# Side-chain replacements in a minibinder against single-stranded DNA-binding protein

The target is a single-stranded DNA-binding protein from Vibrionaceae. Its site consists of β-strands and neighbouring loops, where hydrophobic side chains lie among charged ones.

Target sequence: MTKLIIEIFKENESIDTRTIPANEKRGELKLYSQVAYAHLGGKFPVETSIGLEEGQPAYIAGKYELHQSSFQVGNYDRLEFSRKIVLVPLGKDF

Starting binder, 65 residues: HPRFAEEQMEAMMRDASEVEREFAAPFFDRFRRYAAAGDDQRAMATALSFMMQFNYFRDELRKLQ

The binder meets the site mainly through helix 3, with some help from helix 2. Each variant is made from, and compared with, the best design so far, called the working design. However plausible, all structures and binding effects here are computed, not measured.

## p.Ala45Gly

Bearing p.Ala45Gly, the binder is predicted to bind more strongly. Ala45, in helix 3, rests against target Val46. Glycine gives up that contact, but its backbone hydrogen-bonds to target Thr48, and binder Ser49 now packs there too. Removing the methyl group probably lets the helix approach the strand. The replacement is kept.

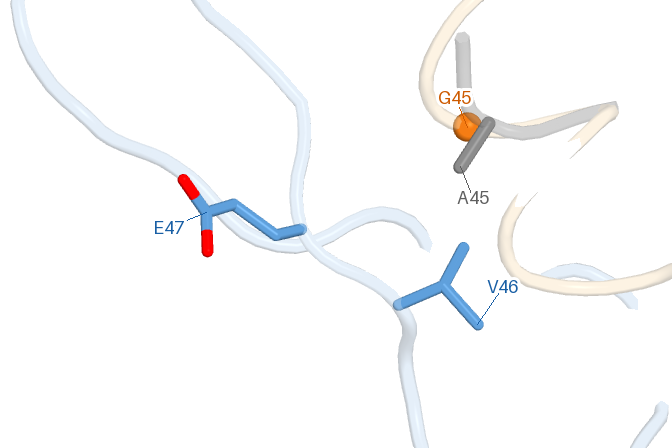
The p.Ala45Gly replacement near target Val46 and Glu47, with the old side chain gray, the new orange and target residues blue. Only one of the repeated predictions is pictured each time, with dashes for its possible hydrogen bonds; only those that persist from model to model count as bonds in the text.

## p.Gln41Val

Computed against the working design, p.Gln41Val is negative for binding. Gln41, in helix 3, only grazes target Leu40, Gly42 and Val46, and valine makes no lasting contact. The backbone hydrogen bonds from binder Gly45 and Ser49 to target Thr48 also disappear, perhaps because β-branched valine unsettles the helix. Gln41 stays.

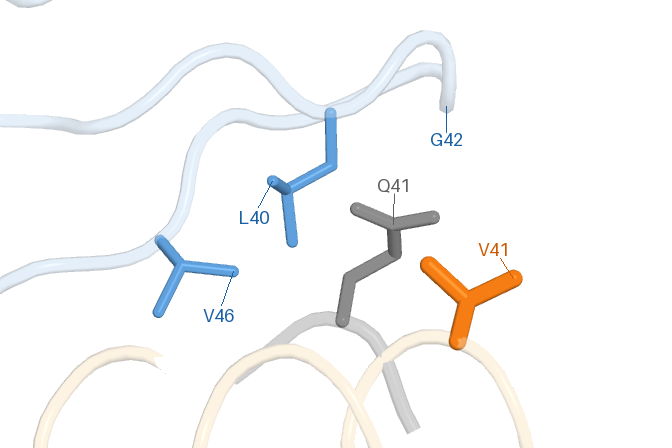
The p.Gln41Val replacement with target Leu40, Gly42 and Val46.

## p.Asn55Pro

Predicted affinity with p.Asn55Pro is improved. Asn55, in helix 3, hydrogen-bonds to the backbone of target Phe81 and leans on target Arg83; proline retains only the latter contact. The contacts do not explain the gain, and proline usually strains a helix. Pro55 joins the working design.

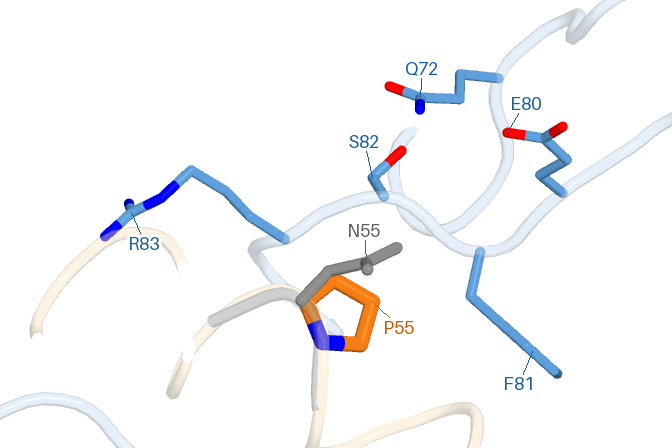
The p.Asn55Pro replacement beside target Phe81, Ser82 and Arg83.

## p.Tyr56Arg

Variant p.Tyr56Arg shows a large loss in predicted affinity. Tyr56, in helix 3, lies against target Leu31, Glu53 and Arg83. Arginine forms a salt bridge with Glu53 and a hydrogen bond to the target's Leu52 backbone, but leaves Leu31 and Arg83. The new polar bonds apparently cannot repay the lost aromatic packing, so Tyr56 stays.

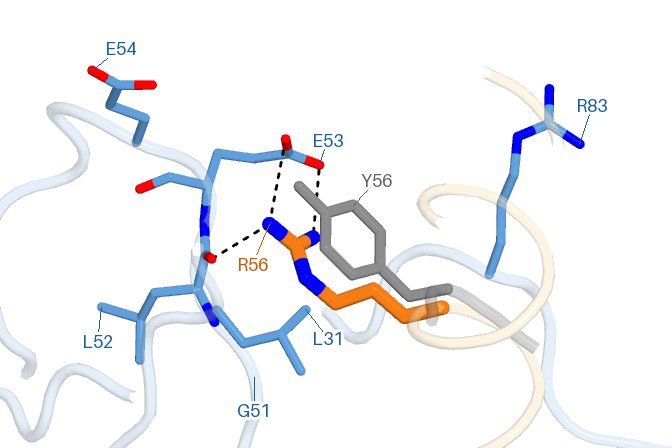
The p.Tyr56Arg replacement among target Leu31, Leu52, Glu53 and Arg83.

## p.Ser49Gln

For p.Ser49Gln, the computed verdict is destabilizing for binding. Binder Ser49, in helix 3, sits against target Thr48 and Ser49. Glutamine reaches instead to target Val46 and the Glu47 backbone, the binder shifts, and both backbone hydrogen bonds to Thr48 vanish. There seems to be too little room for a long side chain, and the variant is dropped.

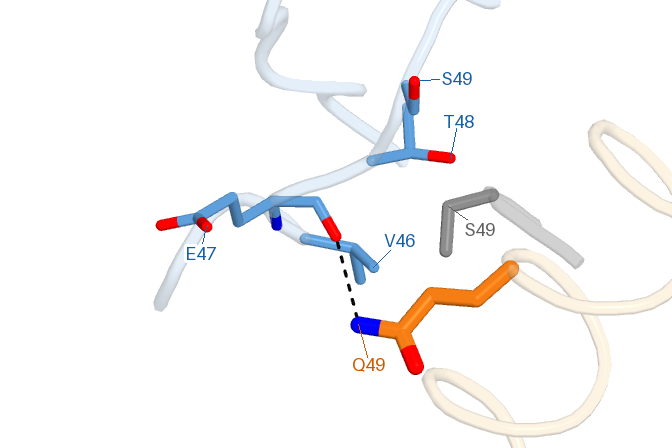
The p.Ser49Gln replacement along target Val46 to Ser49.

## p.Gln53Glu

Relative to the working design, p.Gln53Glu is expected to be neutral for binding. Gln53, in helix 3, skims target Ser33, Ser49 and Gly51. Glutamate adds a salt bridge to target Arg18 and a hydrogen bond to target Ser49, but stripping water from its charge may cost as much as these return. Gln53 is retained.

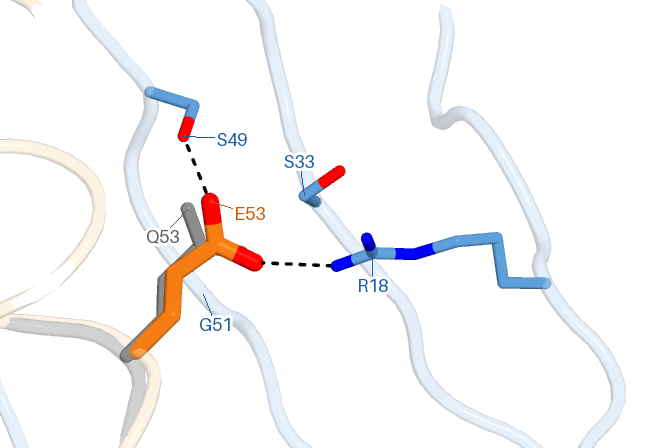
The p.Gln53Glu replacement with target Arg18, Ser33, Ser49 and Gly51.

## p.Glu18Asp

With p.Glu18Asp, the binder is predicted to bind with unchanged strength. Neither acid makes a persistent target contact from this helix 2 position, so shortening the side chain presumably matters little. The replacement is not adopted.

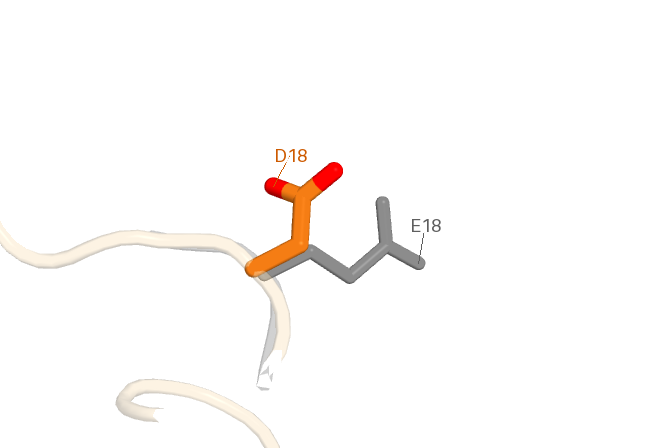
The p.Glu18Asp replacement, with no target residue near enough to draw.

## p.Leu64Trp

The computed effect of p.Leu64Trp on binding is negative. Leu64, at the end of helix 3, touches target Arg26 and Leu29. Tryptophan lies against the target loop at Arg26 and Gly27 but misses Leu29, suggesting that this hydrophobic contact matters more than bulk. Leu64 stays.

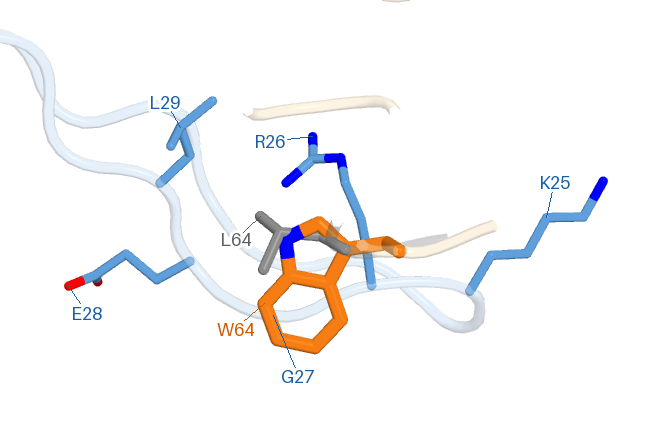
The p.Leu64Trp replacement beside target Arg26, Gly27 and Leu29.

## p.Asp59Tyr

Modelled affinity with p.Asp59Tyr is unaltered. Asp59, in helix 3, forms a salt bridge with target Arg83, whereas tyrosine only packs against it. Binder Glu60 also loses its bridge to Arg83, while binder Lys63 no longer brings a like charge close. These changes may cancel, and Asp59 remains.

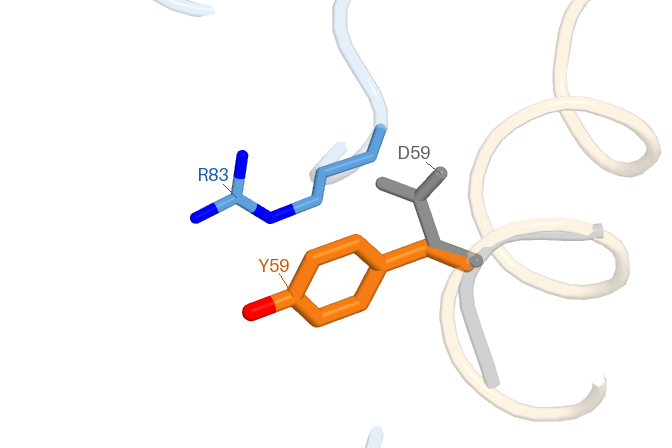
The p.Asp59Tyr replacement with target Arg83.

## p.Lys63Arg

Variant p.Lys63Arg shows essentially no change in predicted affinity. Either side chain, late in helix 3, puts a positive charge near target Arg83, so any repulsion probably persists. Lys63 stays.

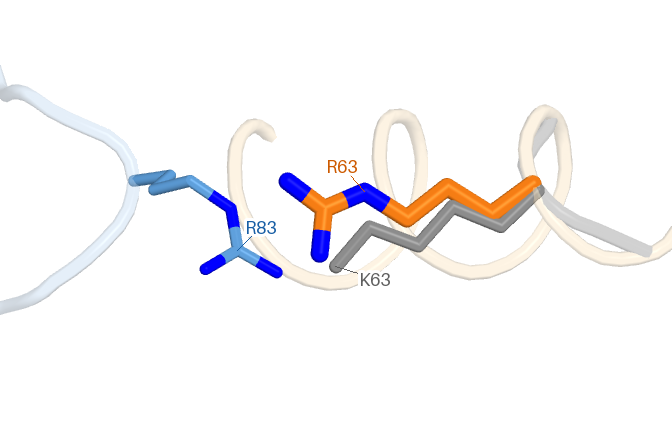
The p.Lys63Arg replacement near target Arg83.

## p.Leu64Met

The computed verdict on p.Leu64Met is neutral for binding. Flexible methionine preserves leucine's contacts with target Arg26 and Leu29 and adds Gly27. This supports the idea that tryptophan suffers from losing Leu29. The working design keeps leucine.

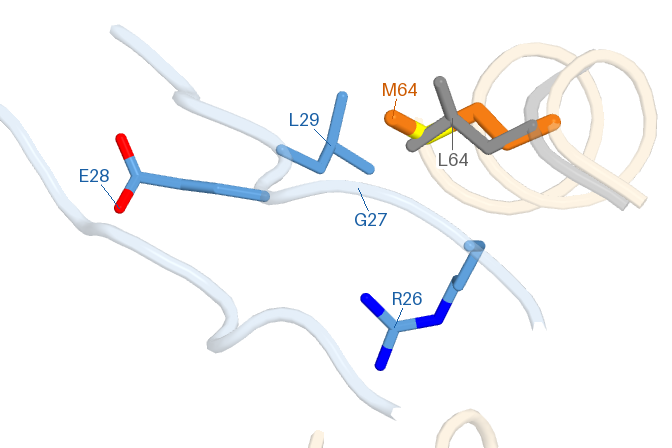
The p.Leu64Met replacement along target Arg26 to Leu29.

## p.Phe23Val, p.Phe27Leu and p.Arg42Leu

Together, p.Phe23Val, p.Phe27Leu and p.Arg42Leu are expected to be highly detrimental to binding. In helix 2, position 23 trades packing on target Arg18 and Leu31 for target Ile20 and a backbone hydrogen bond to Arg18, while position 27 loses its faint touch on Arg18. In helix 3, position 42 releases target Val46. The binder moves and loses both backbone hydrogen bonds to target Thr48. No single replacement can be blamed, and all are discarded.

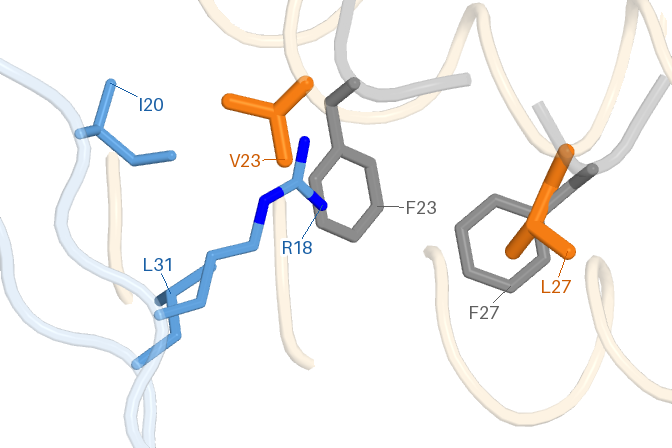
The p.Phe23Val and p.Phe27Leu replacements with target Arg18, Ile20 and Leu31.

## p.Gln53Thr

Carrying p.Gln53Thr, the binder is predicted to bind less strongly. Threonine still brushes target Ser49 and Gly51 but not Ser33, and binder Leu64 parts from target Arg26. These small differences explain little, though threonine's low helix propensity may contribute. The variant is set aside.

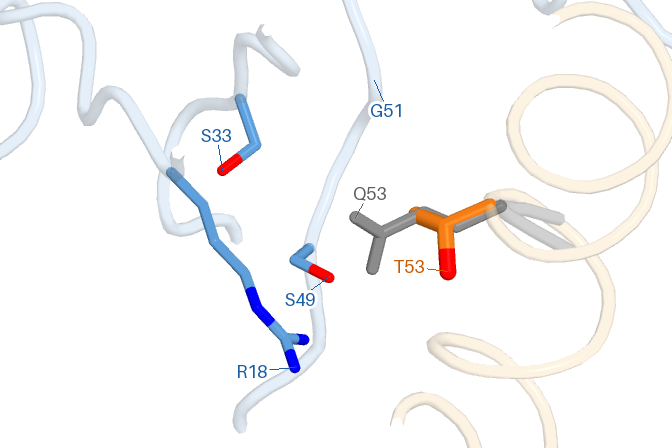
The p.Gln53Thr replacement with target Arg18, Ser33, Ser49 and Gly51.

## p.Ser49Gly

Computed against the working design, p.Ser49Gly is positive for binding. Glycine sheds serine's packing but keeps the backbone hydrogen bond to target Thr48. Binder Gln53 now bonds to the backbone of target Ser49 and meets target Gly51, while the backbone of binder Phe23 bonds to target Arg18. Glycine outranks serine, which outranks glutamine, suggesting that a smaller residue allows a closer fit. Gly49 is carried forward.

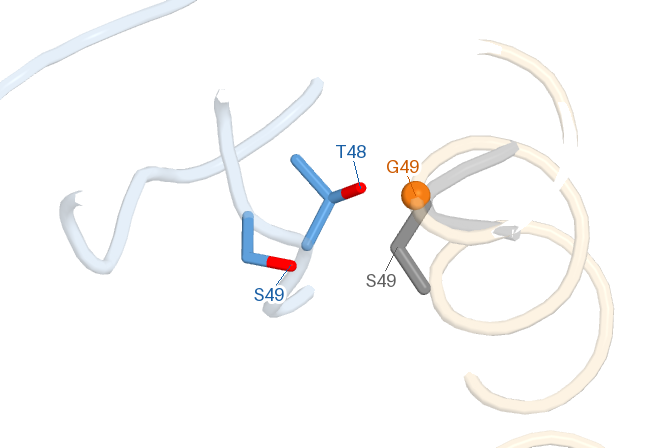
The p.Ser49Gly replacement opposite target Thr48 and Ser49.

## p.Gln53Glu revisited

With Gly49 in place, predicted affinity for p.Gln53Glu is unaltered. Like glutamine, glutamate hydrogen-bonds to target Ser49 and rests on target Gly51. It loses the bond to that serine's backbone, while binder Leu64 regains target Arg26. The exchange looks even and is not adopted.

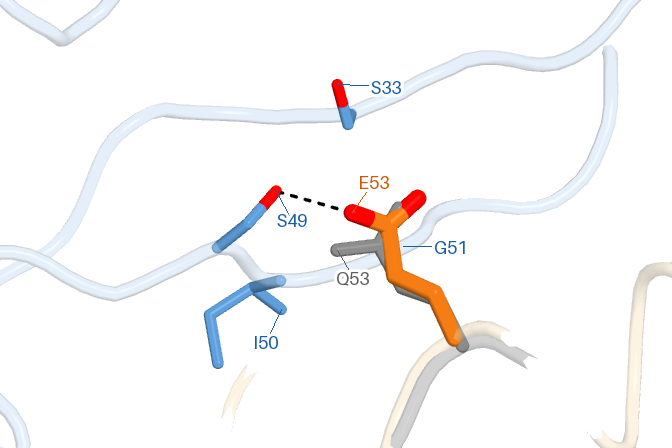
The p.Gln53Glu replacement near target Ser33, Ser49, Ile50 and Gly51.

## p.Tyr56Arg revisited

Variant p.Tyr56Arg, made in the current working design, shows a loss in predicted affinity. Arginine keeps tyrosine's contacts with target Glu53 and Arg83 and bonds to the target's Leu52 backbone, but again abandons Leu31. Binder Glu60 also loses its salt bridge to Arg83. Both arginine variants suggest that a ring suits this spot better than a positive charge. Tyr56 stays.

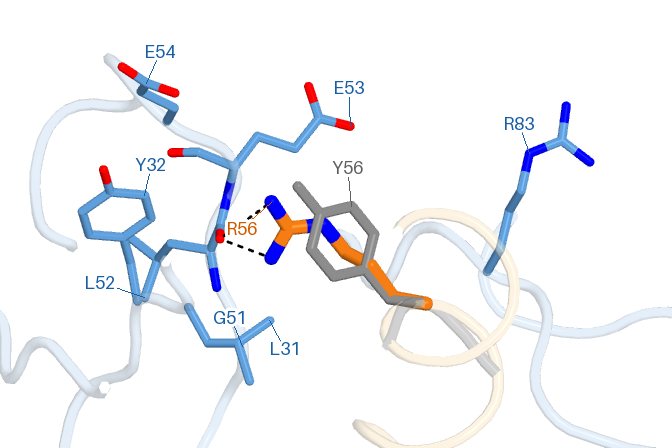
The p.Tyr56Arg replacement with target Leu31, Leu52, Glu53 and Arg83.

## p.Phe23Val, p.Met44Arg and p.Pro55Asp

For p.Phe23Val, p.Met44Arg and p.Pro55Asp combined, the computed verdict is neutral for binding. Position 23 exchanges target Leu31 for Ile20. In helix 3, Arg44 and Asp55 firm up previously marginal contacts with target Leu40 and Arg83, respectively. However, binder Phe57 and Glu60 lose target Leu29, and binder Tyr56 loses Arg83. Gains may mask losses, and none of the three is kept.

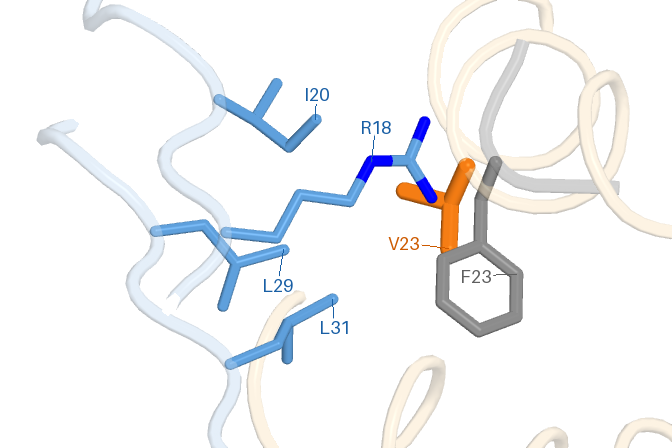
The p.Phe23Val replacement with target Arg18, Ile20, Leu29 and Leu31.

## p.Glu18Asp, p.Val19Ala and p.Gln53Glu

Together, p.Glu18Asp, p.Val19Ala and p.Gln53Glu are expected to benefit binding. In helix 2, Asp18 remains clear of the target, and Ala19, like valine, only grazes target Ile20 and Arg26. Glu53 keeps contact with target Ser49 and Gly51, and binder Glu22 newly packs against target Pro21. The replacements at 18 and 53 were each neutral alone, but Ala19 is never tested separately, so credit belongs to the combination. All three are kept.

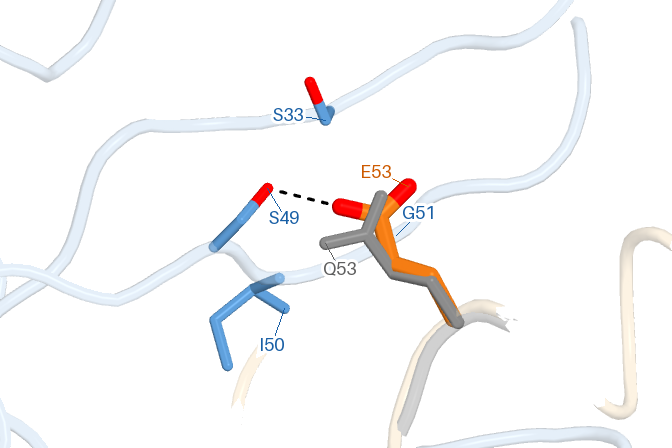
The p.Gln53Glu replacement beside target Ser33, Ser49, Ile50 and Gly51.

## The resulting design

The best design carries p.Glu18Asp, p.Val19Ala, p.Ala45Gly, p.Ser49Gly, p.Gln53Glu and p.Asn55Pro. Its interface is modelled with confidence, and its predicted binding is far better than the starting binder's.

Final sequence: HPRFAEEQMEAMMRDASDAEREFAAPFFDRFRRYAAAGDDQRAMGTALGFMMEFPYFRDELRKLQ

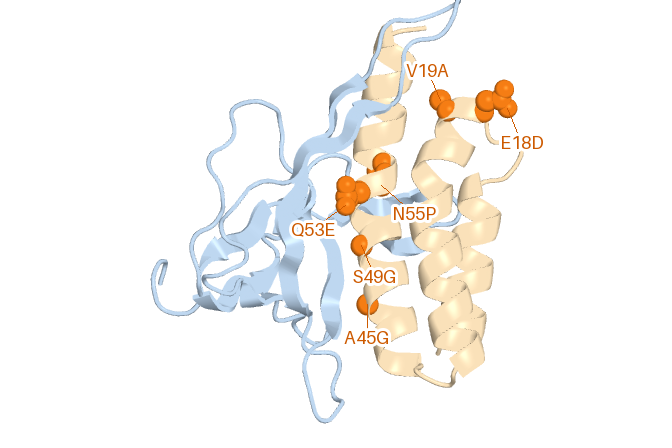
The final complex, with the target pale blue, the binder pale orange and side chains that differ from the start as orange spheres.

## What this target wants

The predictions favor glycine at binder positions 45 and 49, where the helix 3 backbone hydrogen-bonds to target Thr48. Every variant that loses these bonds fares worse. They also favor aromatic tyrosine at 56, leucine or methionine at 64 to reach target Leu29, glutamine or glutamate at 53, and, for unclear reasons, proline over asparagine at 55.

Binder Leu48, Met51 and Met52 cover target Phe81, and binder Phe57 covers target Leu29 and Leu31. These hydrophobic residues appear to carry much of the interface, although none is varied.

The predictions argue against valine at 41, glutamine at 49, threonine at 53, arginine at 56 and tryptophan at 64. Added salt bridges at 53 and 56 bring no computed gain, so close fit appears to count for more here than extra charge pairing.